User: What surface does this nanobody cover on its target, the probable chemoreceptor glutamine deamidase CheD from Campylobacterales?

Target: MKQKIIYSEQFYVTADPHEEIVTVLGSCVAVCLWDTKNKICGMNHYLLPLWNGNGLQSLKFGNISTEKMIQAMFTAGASKRHTVAKIFGGALININEEFSVGPRNVQIAKDVLQEYKIPIISQDTGGPSGRKVYFSNEDGSAYIKYSKNS

Starting nanobody: EVQLLESGGGLVQAGDSLRLSCAASGRTSSILAMGWFRQAPGKEREFVAAIWWNTSFTYYADSVKGRFTISRDNAKNTVYLQMNSLKPEDTAIYYCAAAVSLSSQDLDEPEEYNYWGQGTQVTVSS

Folding the sequences together gives this model.
């Protein structure tokens, strides 16, 4: 199984059945897409929920990142009828922050996926712990390792 | 693995047409996109045209738009480059490339492509 590691502000799409996509999440979110018919998958990693119209669009925003990954999947030939989603991350990291973006990052993923009519078939979000996510194009499965010191 | 074999290059006169072929073999079910690049002597490899494998959506470099057409044969795992109204500045080695993964939608970037052919020479005399 070949691993592709992605970092914040990236997405990755593959049709190789022997690849898995890996990322590490705190309050950030990864959306995993899998076309069960054509065996195409993608994963993104974004930091902030919504581009508010000010400044440049970038993949750090959940609405932009998720939409561009969906578009890449469908342009590459993924079946709209057979593409499903999983959502990971959005932890409430116990740092002295005035505002946590984790829950909002999760909600923007749900909003975009609903707009594109992509069903969410599982999620592992929120809570106090960071996550390392391994997402396989072999069968669309995901494996999660939690941080011990969250 | 994906293997790519270009053919159809040659020597032609300015204004002529030429059709390049690129046959893909091996794990072709993993192909998401194919492209053509070219490299003239002493220059960097430059983008020519690309096609999304399953949707047939196409892109072209400005220098060839309206003159070149990329297409595919669904049955033969083959992509074509029809080059019309050839000019001396089109002289180059033409390389076929295949992408099996994507980090963007930028098919004009050679880094998006995982597999490359050996190239075929096109020479356009004035």
């Amino acid at each position: 199984m070949k691993q592709k590691i992605i970092y914040s502000e990236q997405f990755y799409v593959t049709a190789d059945p022997h690849e898995e996509i890996v990322t590490v999440l705190g309050s950030c979110v990864a959306v995993c897409l899998w076309d069960t018919k054509n065996k195409i998958c993608g994963m993104n990693h974004y930091l902030l929920p919504l581009w508010n119209g000010n400044g440049l669009q970038s993949l750090k925003f959940g609405n932009i990142s998720t939409e561009k990954m969906i578009q890449a999947m469908f342009t590459a030939g993924a079946s709209k009828r057979h593409t499903v989603a999983k959502i990971f991350g959005g932890a409430l990291i116990n740092i002295n922050e005035e505002f946590s973006v984790g829950p909002r990052n999760v909600q923007i993923a749900k909003d975009v996926l609903q707009e594109y009519k992509i069903p969410i078939i599982s999620q592992d979000t929120g809570g106090p712990s960071g996550r390392k996510v391994y997402f396989s194009n072999e069968d669309g499965s995901a494996y999660i390792k939690y941080s011990k010191n969250s | 693995e994906v293997q790519l074999l270009e053919s159809g290059g040659g020597l032609v006169q300015a204004g002529d047409s030429l059709r390049l072929s690129c046959a893909a073999s091996g794990r072709t079910s993993s192909i998401l996109a194919m492209g053509w690049f070219r490299q003239a002597p002493g220059k960097e490899r430059e983008f020519v045209a690309a096609i999304w494998w399953n949707t047939s959506f196409t892109y072209y470099a400005d220098s060839v738009k309206g003159r070149f057409t990329i297409s595919r044969d669904n049955a033969k795992n083959t992509v074509y480059l029809q080059m019309n109204s050839l000019k001396p500045e089109d002289t180059a080695i033409y390389y076929c490339a295949a992408a099996v993964s994507l980090s963007s939608q930028d098919l004009d970037e050679p880094e998006e492509y995982n597999y490359w052919g050996q190239g075929t020479q096109v020479t356009v005399s004035s």

Expert: It covers a target strand running from F11 to T14, the loop from A15 to H18, and a neighboring helix carrying A72, T75 and A76. Numbering is sequential along each chain, with no antibody scheme. All structures and binding effects here come from computation rather than measurement.

User: In the binder's CDR1, L32 rests against target A15. What does L32S do?

Expert: Computed binding goes down sharply, and no reliable pose emerges. Serine is small and polar, so it probably cannot replace leucine's hydrophobic contact.

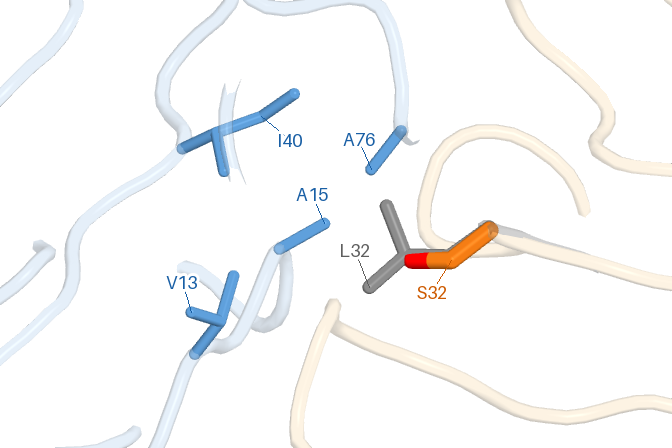
L32S laid onto the earlier pose near V13, A15, I40 and A76, with the old side chain gray, the new one orange and target residues blue. Each close-up shows one of several predicted models, with close polar atoms joined by dashes; only those that persist from model to model count as bonds in the text.

User: What about L32F, a larger hydrophobe at that A15 contact?

Expert: It is predicted to be strongly deleterious, again without a trustworthy pose. Greasiness alone seems insufficient, and the rigid ring may not fit.

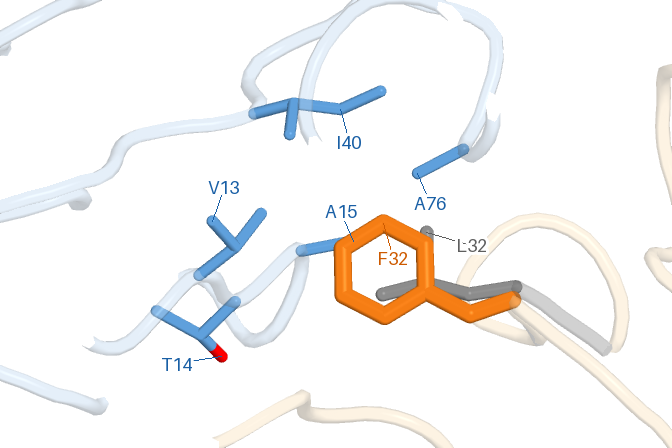
L32F with target V13, T14, A15, I40 and A76.

User: S103 in CDR3 only grazes target F11 and Y12. How does S103T fare?

Expert: Computed binding goes up, and this variant becomes the running best. T103 settles against Y12, probably because the added methyl group reaches the tyrosine while the hydroxyl is preserved.

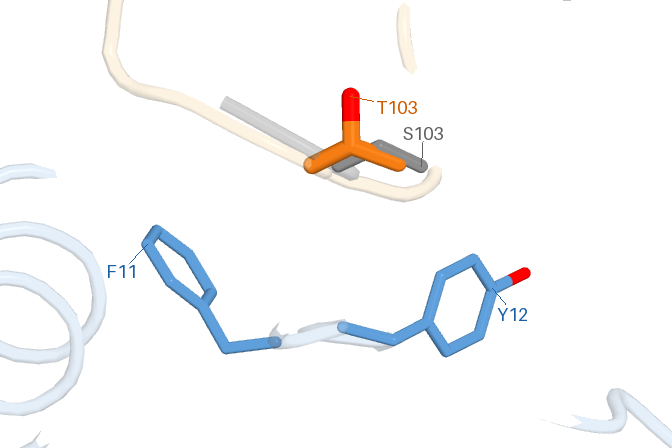
S103T with target F11 and Y12.

User: Nearby, binder S101 hydrogen-bonds to target Y12 and lies against Y12 and T14. What happens with S101P?

Expert: The mutation is predicted to be highly deleterious, leaving the binder's placement uncertain. Proline removes the hydroxyl and constrains the backbone, which could disturb the bonds that neighboring V100 and L102 make with the target's main chain.

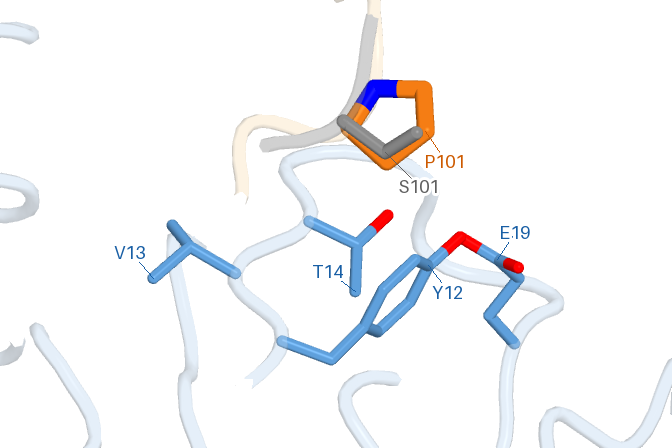
S101P laid onto the earlier pose near target Y12, V13, T14 and E19.

User: Binder L102 touches target V13 and shares a backbone hydrogen bond with it. And L102F?

Expert: Computed binding rises greatly, so F102 joins T103 in the running best. It keeps both interactions with V13 and also reaches A72 and A76. The ring appears to fill a hydrophobic space between strand and helix, where the small alanines leave room. Elsewhere, binder S30 gains contact and a hydrogen bond with A15, and L32 reaches I40, while Q105 loses touch with target Q71.

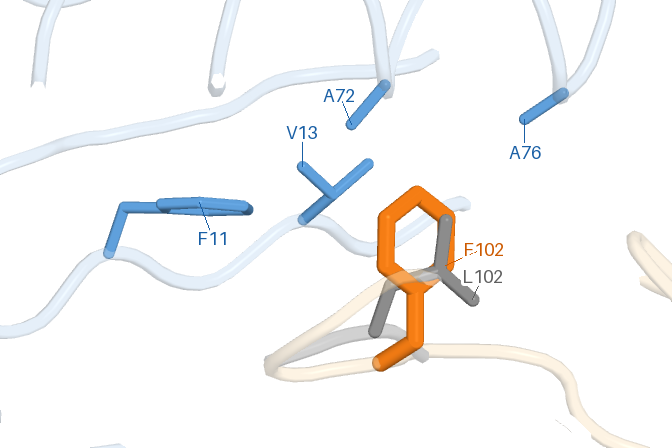
L102F with target F11, V13, A72 and A76.

User: In CDR2, W52 lies against target T75 and A76. What is the effect of W52P?

Expert: It is predicted to be strongly deleterious. P52 touches only T75. Binder L32, F102 and Q105 pick up helix contacts, but R27 loses target P17 and S30 loses A15. Proline probably cannot replace the broad indole face, and the binder seems to shift in response.

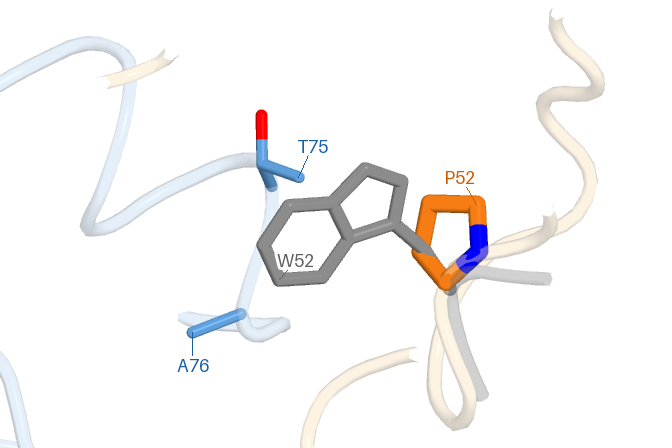
W52P with target T75 and A76.

User: How about S101I, at the serine that bonds to Y12 and touches T14?

Expert: Computed binding falls steeply, with no dependable pose. Isoleucine's side chain cannot hydrogen-bond, and its branched bulk may crowd the strand.

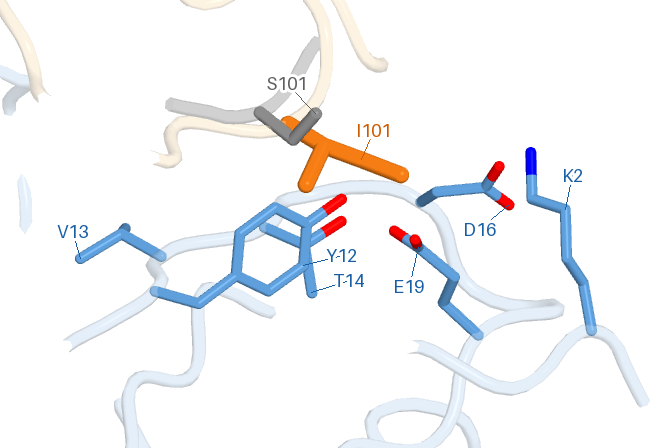
S101I laid onto the earlier pose near target K2, Y12, V13, T14, D16 and E19.

User: Binder L32 now touches both A15 and I40. What does L32F do in this setting?

Expert: Once more it is predicted to be very deleterious, and no convincing pose appears. The mutations at 102 and 103 apparently make no room for a ring here.

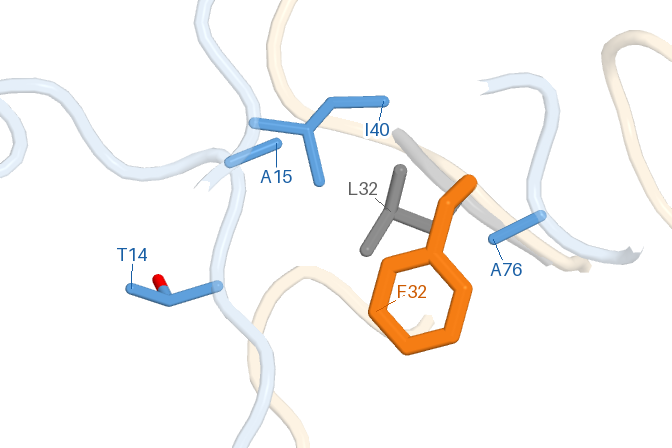
L32F laid onto the earlier pose near target T14, A15, I40 and A76.

User: And S101D, which puts an acid at the contact with Y12 and T14?

Expert: Computed binding drops a long way, and the pose is unresolved. Aspartate can accept hydrogen bonds, but it cannot donate as serine does, and its charge may be unwelcome near target E19.

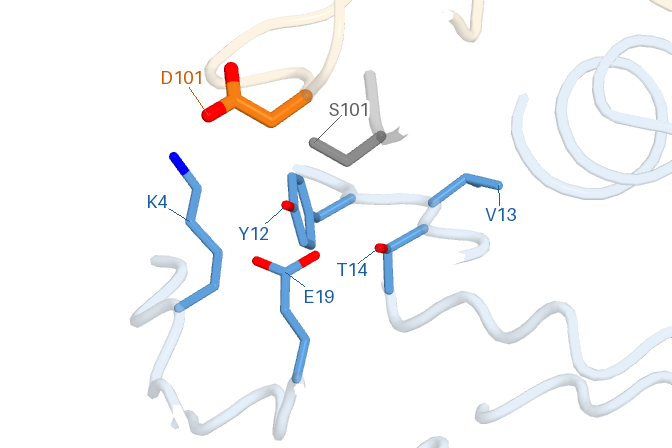
S101D with target K4, Y12, V13, T14 and E19.

User: F57 in CDR2 leans on target T75. What comes of F57Y?

Expert: It is predicted to be neutral, so the running best keeps F57. Tyrosine makes the same T75 contact, suggesting that the ring does the work and the hydroxyl adds little.

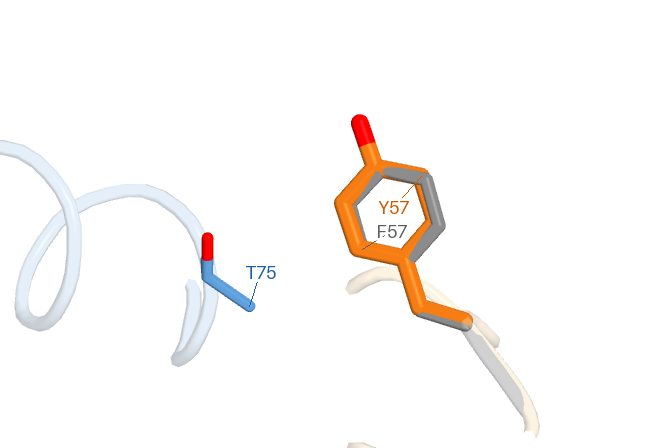
F57Y with target T75.

User: L32I rearranges the same atoms at the contact with A15 and I40. How does it do?

Expert: Computed binding goes down sharply. I32 only brushes A15 and A76, and I40 is no longer contacted. Binder S30 also stops resting on A15, and N54 loses its hydrogen bond to the backbone of A76. With serine, phenylalanine and isoleucine all faring poorly, leucine's particular shape seems to matter.

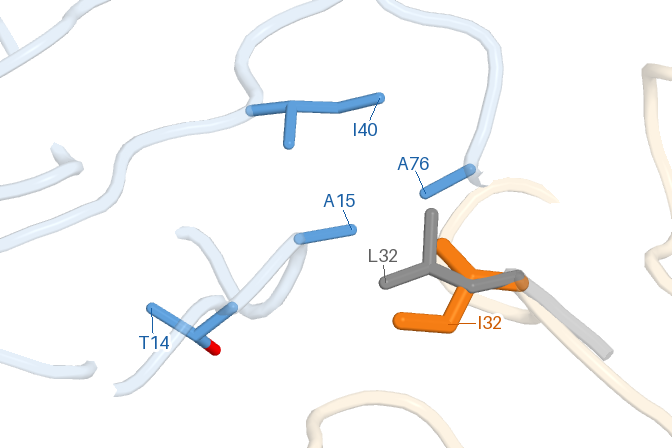
L32I with target T14, A15, I40 and A76.

User: What does S101W do in place of the serine against Y12 and T14?

Expert: The prediction is strongly deleterious. Tryptophan still touches both residues, but the Y12 hydrogen bond disappears, as does binder R27's contact with P17. A larger surface apparently does not compensate.

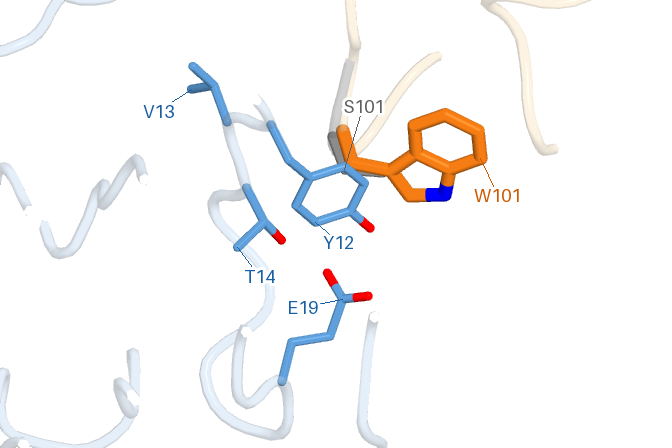
S101W with target Y12, V13, T14 and E19.

User: In CDR2, T55 touches target T75 and hydrogen-bonds to its backbone. What about T55F?

Expert: Computed binding is much lower, and no pose is well supported. Phenylalanine lacks the hydroxyl that likely makes this bond, and it may be too bulky for the end of the helix.

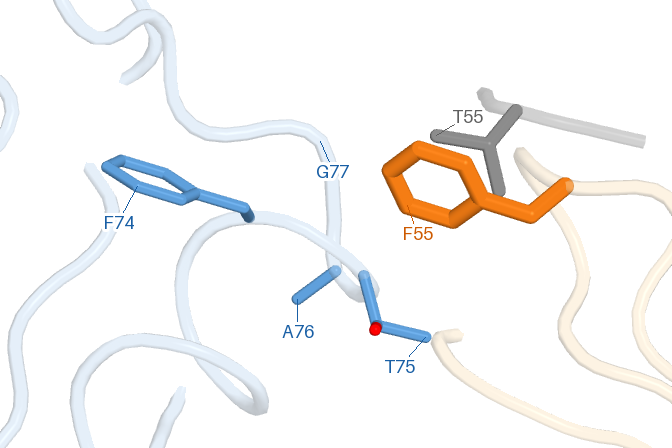
T55F with target F74, T75, A76 and G77.

User: S30 in CDR1 touches target A15 and bonds to its backbone. And S30F?

Expert: Computed binding is about unchanged, and S30 stays. F30 gives up the A15 interactions and rests on P17, which binder R27 no longer touches. The new ring contact may roughly offset those losses.

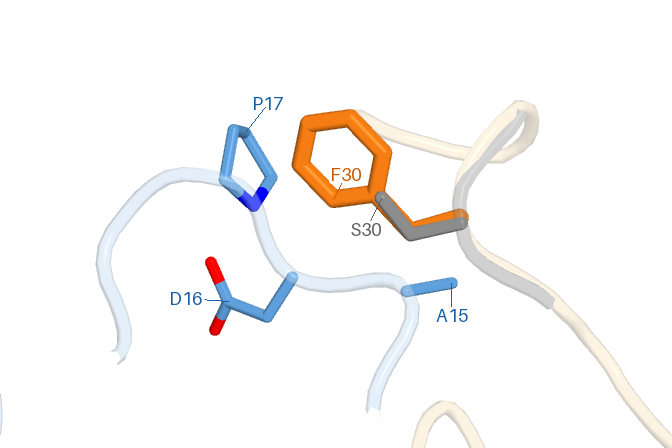
S30F with target A15, D16 and P17.

User: S101Y puts a different hydroxyl-bearing residue at the Y12 and T14 contact. What follows?

Expert: It is predicted to be highly deleterious. Y101 lies against both residues without hydrogen-bonding to Y12, probably because its hydroxyl sits too far from the backbone. All the substitutions here suggest a need for a small, uncharged side chain with a close-set hydroxyl.

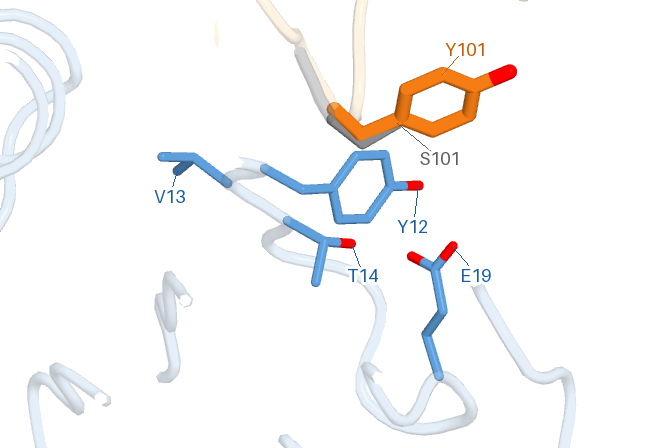
S101Y with target Y12, V13, T14 and E19.

User: Q105 in CDR3 touches target A72 and hydrogen-bonds to T75. What does Q105T do?

Expert: It is predicted to be beneficial and enters the running best. T105 keeps the A72 contact, but the T75 bond is gone, as is binder N54's bond to A76. The contacts do not explain the gain, though a shorter side chain may cost less to hold still.

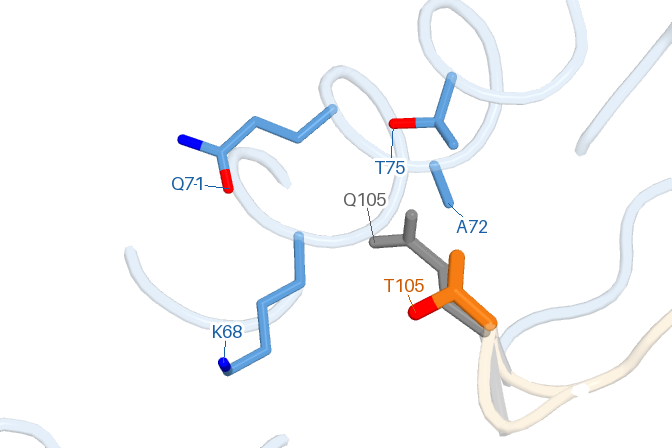
Q105T with target K68, Q71, A72 and T75.

User: Which design comes out best overall, and what does this target want from a binder?

Expert: The best carries L102F, S103T and Q105T, all in CDR3. It has a confidently modelled interface and far better predicted binding than the start.

Final nanobody: EVQLLESGGGLVQAGDSLRLSCAASGRTSSILAMGWFRQAPGKEREFVAAIWWNTSFTYYADSVKGRFTISRDNAKNTVYLQMNSLKPEDTAIYYCAAAVSFTSTDLDEPEEYNYWGQGTQVTVSS

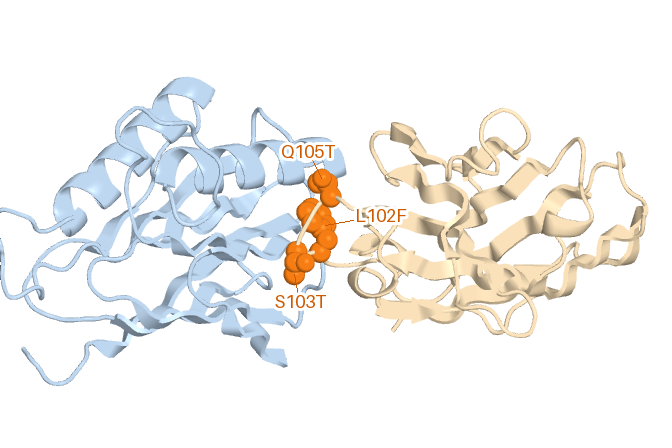
The whole final complex, with the target pale blue, the binder pale orange and the side chains that differ from the start as orange spheres.

The predictions favor a CDR3 that pairs with the target strand, through backbone bonds from binder V100 to A15 and from F102 to V13. Between them they favor serine at 101, bonded to Y12. The largest computed gain comes from the aromatic ring at 102, spanning V13, A72 and A76. Threonine suits both 103, against Y12, and 105, against A72.

In CDR1, they favor leucine at 32 against A15 and I40, while R27 forms a salt bridge with target D16 and a hydrogen bond with H18. In CDR2, they favor the broad ring of W52 over T75 and A76, and T55 bonded to the backbone of T75. Position 30 tolerates serine or phenylalanine, and 57 tolerates phenylalanine or tyrosine.

They argue against proline at 52 or 101, bulk or negative charge at 101, phenylalanine at 55, and a smaller, aromatic or differently branched side chain at 32.